# Substitutions in a minibinder against a Bacillus DUF3846 protein

The target, a DUF3846 domain-containing protein from Bacillus: MSETIRLIQIDGKTAYIKEVPNTLESLKDLIGGGYLESFPFGFGFIGLCDEDGLMKELPKNPLGIAGLMIVSKYDSTRHGELGSLTDEDIEQIQSLIVQKGIHFLK

The starting design, a 92-residue minibinder: MSKKKKYTKEERKKLRKQIQRTINSLARTIFILENNYKELTPSQRKILRELKKVLRKLEKLRDNLSPESLEEFQKLRSRRDELKFKIKMAFQ

Modelled complex:
Amino acid sequence: MSETIRLIQIDGKTAYIKEVPNTLESLKDLIGGGYLESFPFGFGFIGLCDEDGLMKELPKNPLGIAGLMIVSKYDSTRHGELGSLTDEDIEQIQSLIVQKGIHFLK
Amino acid sequence: MSKKKKYTKEERKKLRKQIQRTINSLARTIFILENNYKELTPSQRKILRELKKVLRKLEKLRDNLSPESLEEFQKLRSRRDELKFKIKMAFQ
């Protein structure tokens, strides 16, 4: 069974809500196909981006991250997996990124 | 086909820097997992051991570059990504 997870992709100044299969391949695709680097995003959220983004000279977004990035969270109820962002999580992330000039695509 | 191209001095420096950054990031992940060892499941503890093996291989690779090192580096990063995805503690 392949379930989807809901997460946020940030591309420059635009944020997208994405529902993708919860697989490593989907995560890699969302950051542009590279190797993953993780970092704390704040408030228990986790950021993922291209480990080589700086060396590839990918454009930095307003958060200072080179290239495409993902915002997600750990699912404590699933063995070692990411979990879907809730509507509340998305509202909280929106409030954080709007201050940096990043907006969801409507 | 691969011709066994020797790295230039600049290419070796760049590759070694990339490997070192990967080592530093993986070492932080391992440090966090070790500090939380009692909270890990048996499956997560097995994954931690595999991450440590990857770290040791990265260290050896950094110290002993060869024409095949870039390919080996990418394989080790793929393995690291698989292990971090399964353990989820990489997102702390």

The target site combined helical residues L24, K28 and M55, strand residues around L36, and loops carrying Y35, the acidic pair E51 and D52, and G80 and E81. The binder met it mainly with its third helix, helped by the first helix and the C-terminal tail. All structures and binding effects described here were computed, not measured. Each variant was built on the baseline, meaning the best design up to that point, and compared with it.

Variant 1. K84->R/M89->F outperformed the starting design in silico. On the binder's third helix, K84 had only grazed target S38, whereas arginine hydrogen-bonded to the backbone of target L36. In the tail, M89 had found no consistent partner, but phenylalanine settled against target S38, L48 and L82. A rigid aromatic ring plausibly suited that largely hydrophobic patch, though either substitution could have supplied the gain. Both entered the baseline.

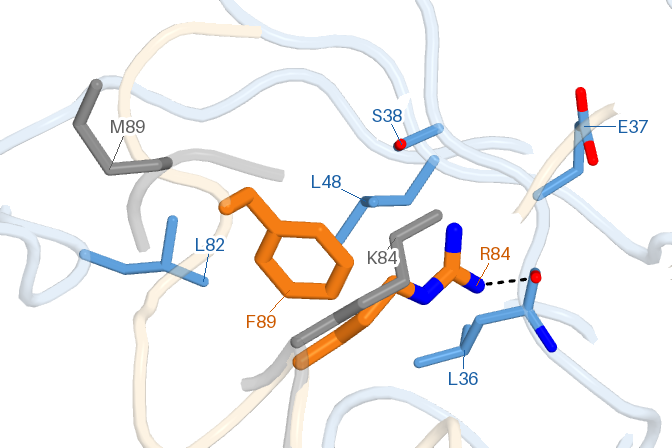
M89->F and K84->R near target L36, S38, L48 and L82, with old side chains in gray, new ones in orange and target residues in blue. Throughout, dashed lines are the polar contacts of just the one model drawn; only those that persist from model to model count as bonds in the text.

Variant 2. Q44->K/A90->G underperformed in silico. Lysine on the binder's second helix turned a glancing contact with target H79 into a hydrogen bond to its backbone. In the tail, A90 had brushed target Y74 and G80, and glycine brushed only Y74. These small shifts did not explain the decline.

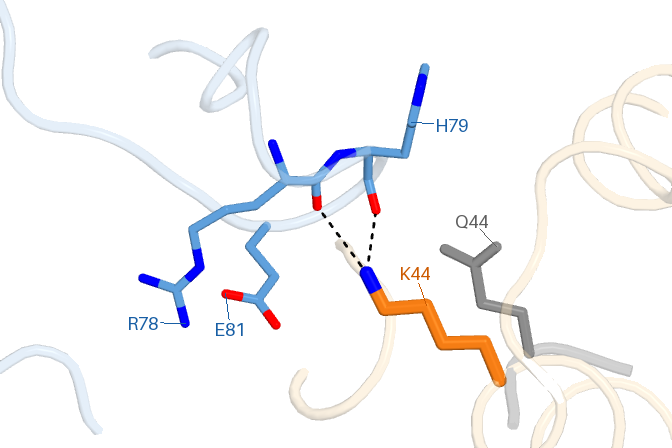
Q44->K beside target R78, H79 and E81.

Variant 3. With F85->N/I87->L, the design underperformed by a wide margin in silico and could not be placed reliably on the target. Binder F85 had rested on target T23, L24 and L27, while I87 had scarcely reached target G80. Putting a small polar amide against two leucines seemed the likelier cause, although the pair was not separated.

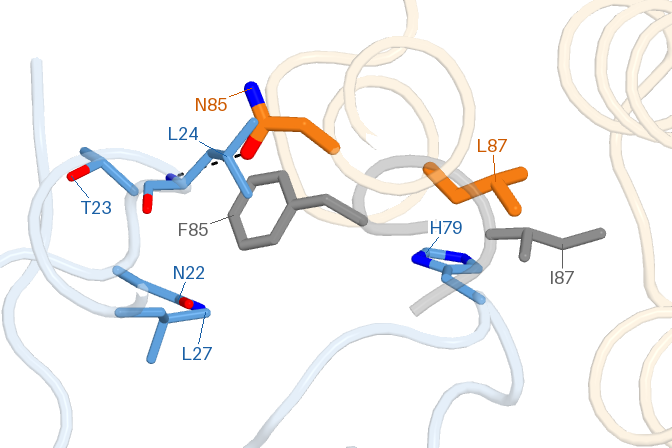
F85->N and I87->L with target N22, T23, L24, L27 and H79.

Variant 4. T22->S/R77->L also underperformed heavily in silico, leaving the binding mode uncertain. Binder T22 on the first helix had hydrogen-bonded to target E51, and R77 on the third had lain against target Y35 while forming salt bridges with E51 and D52. Serine retained a hydroxyl, but leucine offered the acids no charge, which cast more suspicion on position 77.

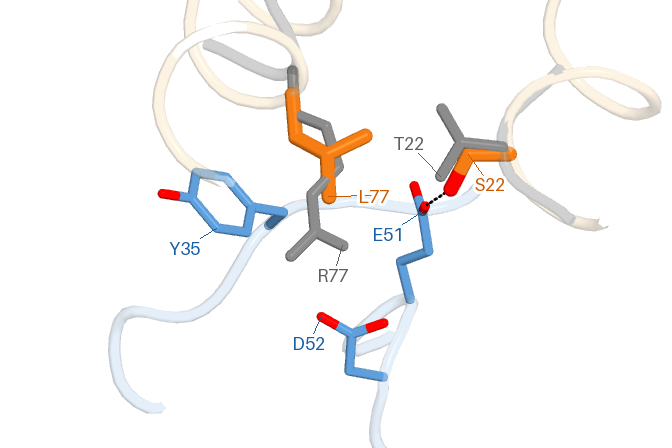
R77->L and T22->S near target Y35, E51 and D52.

Variant 5. R77->F/K88->Y strongly underperformed the baseline in silico. No dependable complex emerged, so the new contacts were unknown. Phenylalanine could not have replaced binder R77's salt bridges, and tyrosine added a bulky ring where K88 had leaned on target G80 and E81. Either might have hurt.

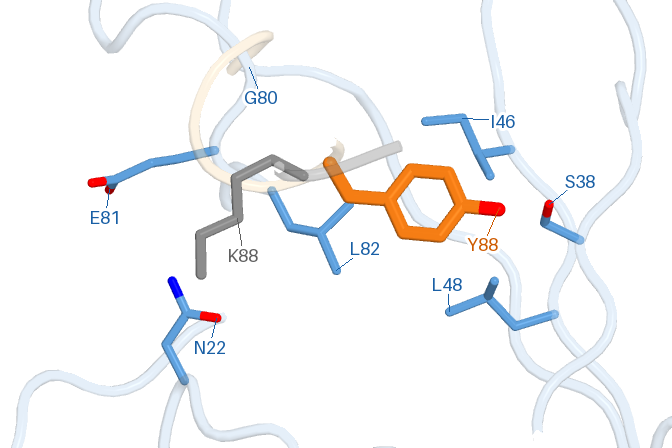
K88->Y, with the variant laid onto the earlier design's pose, among target residues including G80, E81 and L82.

Variant 6. For Q18->F/F85->Y, the result in silico was severe underperformance, again without a trustworthy placement. Binder Q18 on the first helix had touched target M55, and F85 had covered target T23, L24 and L27. Both positions grew bulkier, and this variant could not show which mattered more.

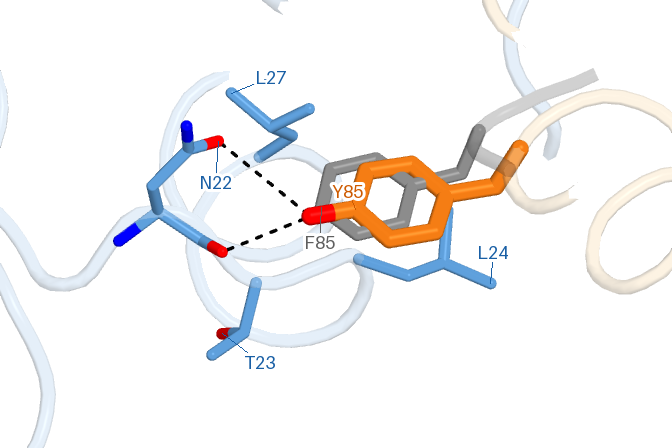
F85->Y beside target N22, T23, L24 and L27.

Variant 7. Q74->H/F85->Y underperformed in silico. On the binder's third helix, Q74 had rested against target Y35, and histidine hydrogen-bonded to it. Y85 kept the phenylalanine's contacts and added hydrogen bonds to target N22, while binder K88 gained a salt bridge with target E81. The extra polar contacts did not pay off, perhaps because they displaced equally good bonds to water. Since Y85 allowed a defined complex here, Q18->F probably contributed to the previous collapse.

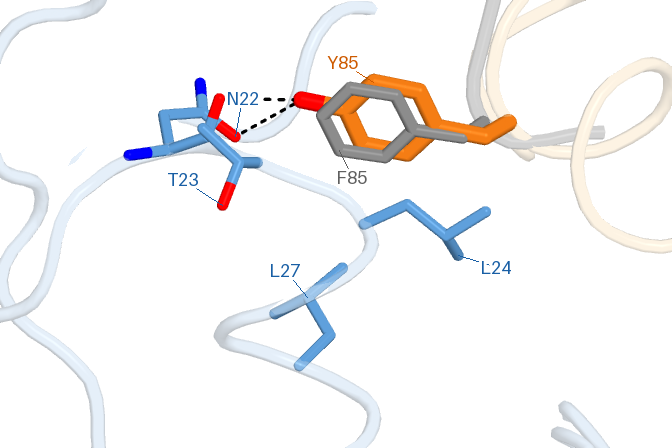
F85->Y with target N22, T23, L24 and L27.

Variant 8. Taken alone, Q44->K underperformed in silico. The binder's lysine again hydrogen-bonded to the backbone of target H79, which glutamine had hardly reached. The contacts offered no reason for the loss, but this substitution could have accounted for variant 2 without any harm from A90->G.

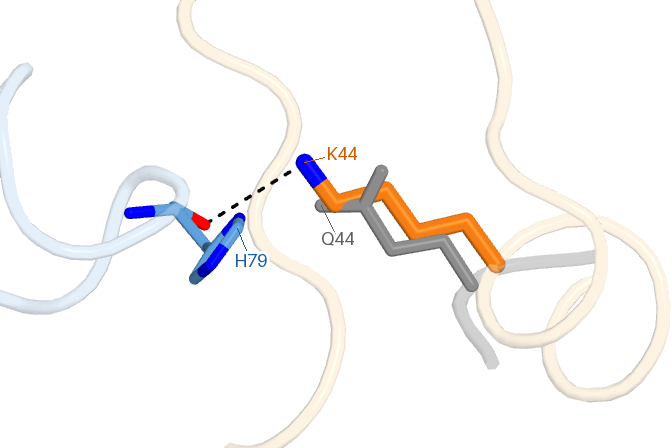
Q44->K next to target H79.

Variant 9. R77->K underperformed drastically in silico, and the binder had no convincing position on the target. The positive charge was preserved, so charge alone was evidently insufficient. Arginine's longer reach and flat guanidinium group probably let it engage target E51 and D52 together while lying against Y35. That reading also fitted the variants carrying leucine or phenylalanine there.

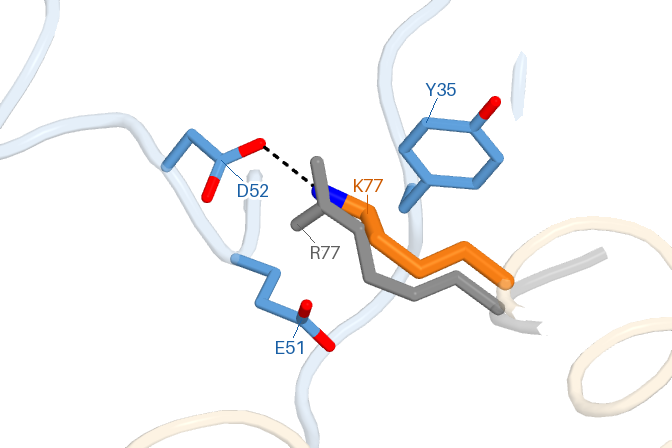
R77->K near target Y35, E51 and D52.

Variant 10. Q44->K/K88->G outperformed the baseline by a wide margin in silico. Binder K44 now lay against target H79, while G88 only skimmed target G80 and E81, where lysine had pressed on them. Binder F89 gained contact with target I46, and R84 lost its bond to target L36. The sole difference from variant 8 was K88->G, so glycine made the difference in this background, perhaps by giving the tail room and flexibility to seat F89. Both substitutions were carried forward.

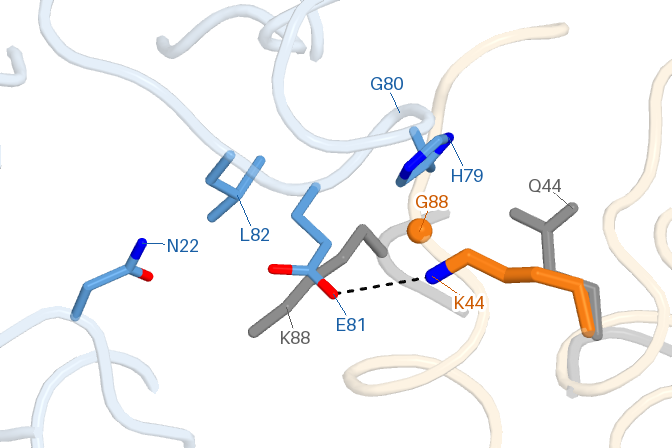
K88->G and Q44->K near target H79, G80, E81 and L82.

Variant 11. In silico, K44->R/G88->N fell far short, underperforming the new baseline. Binder R44 kept contact with target H79 and added a bond to its backbone, N88 moved against target Y74, and R84 recovered its bond to target L36. However, binder T41 lost target H79, F85 lost target N22, and F89 lost a backbone hydrogen bond with target G80. Restoring a side chain at 88 may have disturbed the tail, though arginine's share was unknown.

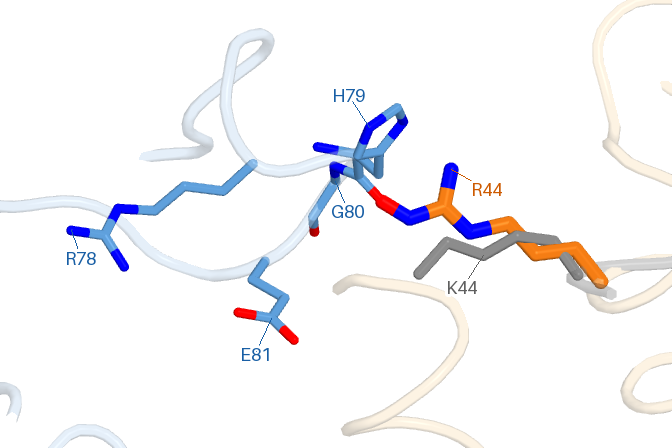
K44->R beside target R78, H79, G80 and E81.

Variant 12. A90->G, by itself, outperformed the baseline in silico. Binder A90 had rested on target Y74, whereas glycine hydrogen-bonded to it through the backbone. The backbone bond with target G80 shifted from binder F89 to G88, F89 reached target L27, and R84 bonded to target L36 again. Binder T41 and K44 stopped packing against target H79. Removing the methyl group apparently let the tail fit more closely, and G90 joined the baseline.

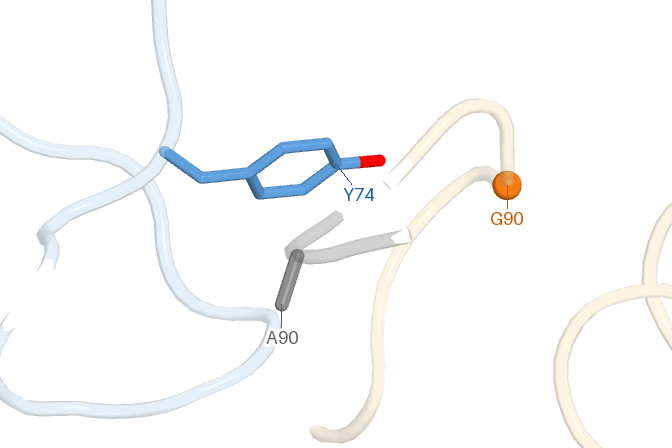
A90->G at target Y74, with the old binder laid onto the new pose.

Variant 13. K44->N underperformed in silico. In this baseline, binder K44 had bonded to the backbone of target H79 and formed a salt bridge with target E81, but the shorter, neutral asparagine only grazed H79. Binder F89 traded target L27 for L82, while K14 and R84 lost their holds on target M55 and L36, respectively. Lysine's length and charge seemed useful with the glycine-rich tail, even though lysine had hurt before it.

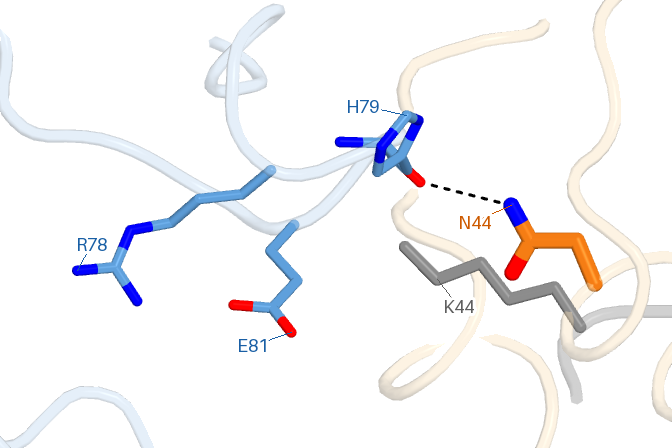
K44->N with target R78, H79 and E81.

Variant 14. R77->Q/F85->L underperformed badly in silico and yielded no credible bound arrangement. Glutamine lacked the charge that binder R77 had presented to target E51 and D52, and leucine had less surface than F85 to spread over target N22, T23, L24 and L27. Given variant 9, losing the arginine may have been enough, so leucine could not be judged separately.

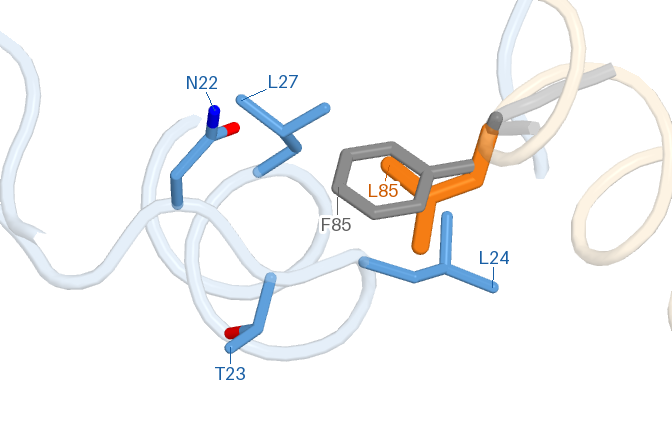
F85->L, with the variant laid onto the earlier design's pose, beside target N22, T23, L24 and L27.

Variant 15. Q74->G/F91->Y roughly matched the baseline in silico. Binder G74 gave up most of the contact with target Y35, while Y91 in the tail lay on target S38, F39 and P40 just as phenylalanine had. Binder F89 no longer packed against target S38. Both positions appeared tolerant, unless opposing effects cancelled, and neither substitution was kept.

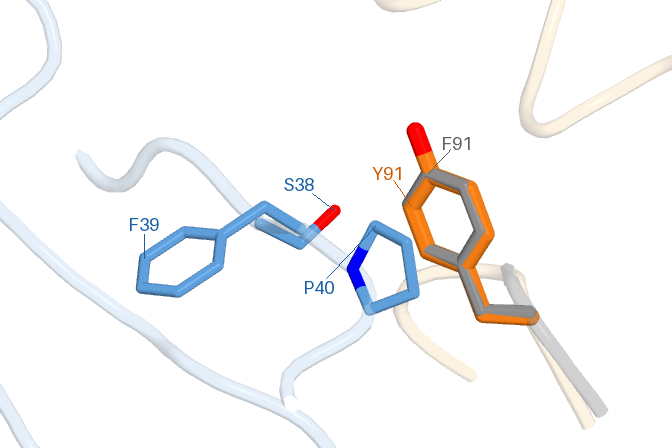
F91->Y against target S38, F39 and P40.

Variant 16. The pair Q18->S/F85->V underperformed in silico. Binder S18 lost glutamine's hydrogen bond to target D52 and its contact with M55, and V85 touched only L24 of the target patch that F85 had covered. Binder F89 picked up target Y74, H79 and G80, but K44 lost its bond to target H79 and D81 its salt bridge with target K28. Both smaller side chains left surface uncovered, so either could have weakened predicted binding.

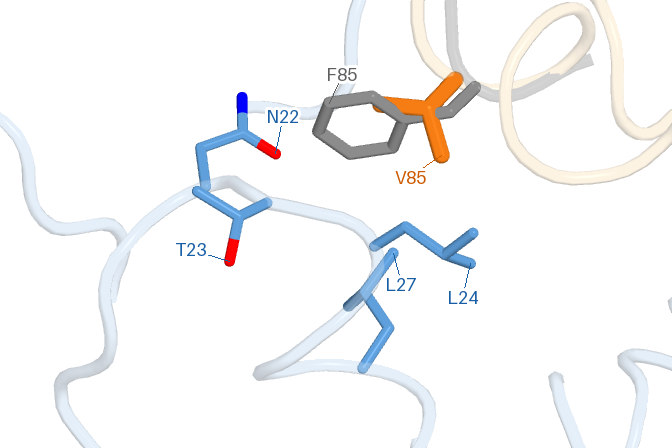
F85->V near target N22, T23, L24 and L27.

Variant 17. F85->Y/F89->L underperformed sharply in silico. Binder Y85 retained most of its packing and hydrogen-bonded to target N22 and T23. Binder F89 had nestled among target L27, L36, S38, I46 and L48, with backbone bonds to S38 and Y74, whereas leucine merely brushed Y74 and G80. The backbone bonding to target Y74 passed from binder G90 to F91 and Q92. Vacating the hydrophobic patch looked like the main cost, although Y85 may have contributed.

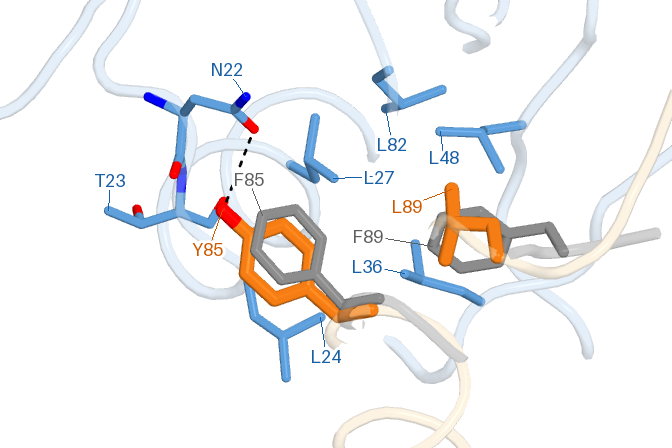
F89->L and F85->Y among target N22, T23, L24, L27, L36, L48 and L82.

The best design overall was variant 12, carrying Q44->K/K84->R/K88->G/M89->F/A90->G. It far outperformed the starting design in silico, and its interface was predicted with confidence.

Its sequence: MSKKKKYTKEERKKLRKQIQRTINSLARTIFILENNYKELTPSKRKILRELKKVLRKLEKLRDNLSPESLEEFQKLRSRRDELRFKIGFGFQ

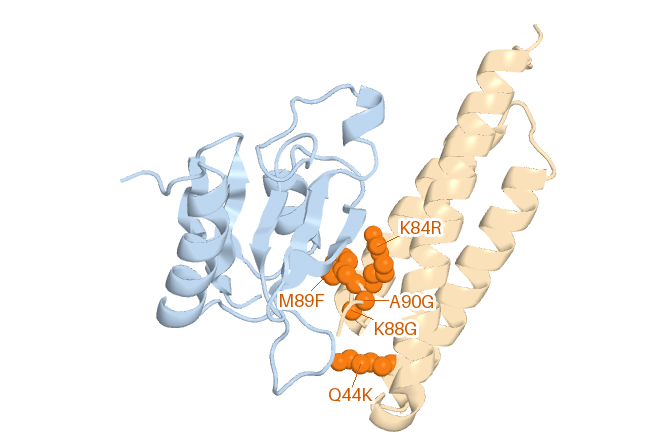
The whole final complex, with the target in pale blue, the binder in pale orange and side chains that differ from the start as orange spheres.

For this target, the predictions favored arginine at binder position 77, facing target Y35, E51 and D52, and phenylalanines at 85 and 89, covering the hydrophobic surface from target L24 and L27 to I46 and L48. They favored glycines at binder 88 and 90, whose backbone bonded to target G80 and Y74, and, with that tail in place, lysine at 44 to reach target H79 and E81. Binder Q18, T22, R80, D81 and R84 supplied supporting polar contacts, and an aromatic ring at 91 covered target F39 and P40.

The predictions argued against replacing binder R77, even with lysine. Variants that changed F85 or Q18, shrank F89 or put asparagine or tyrosine at 88 also lost ground, though always alongside a second substitution. Added hydrogen bonds were no guarantee of better predicted binding, and a substitution that hurt in one background could be useful in another.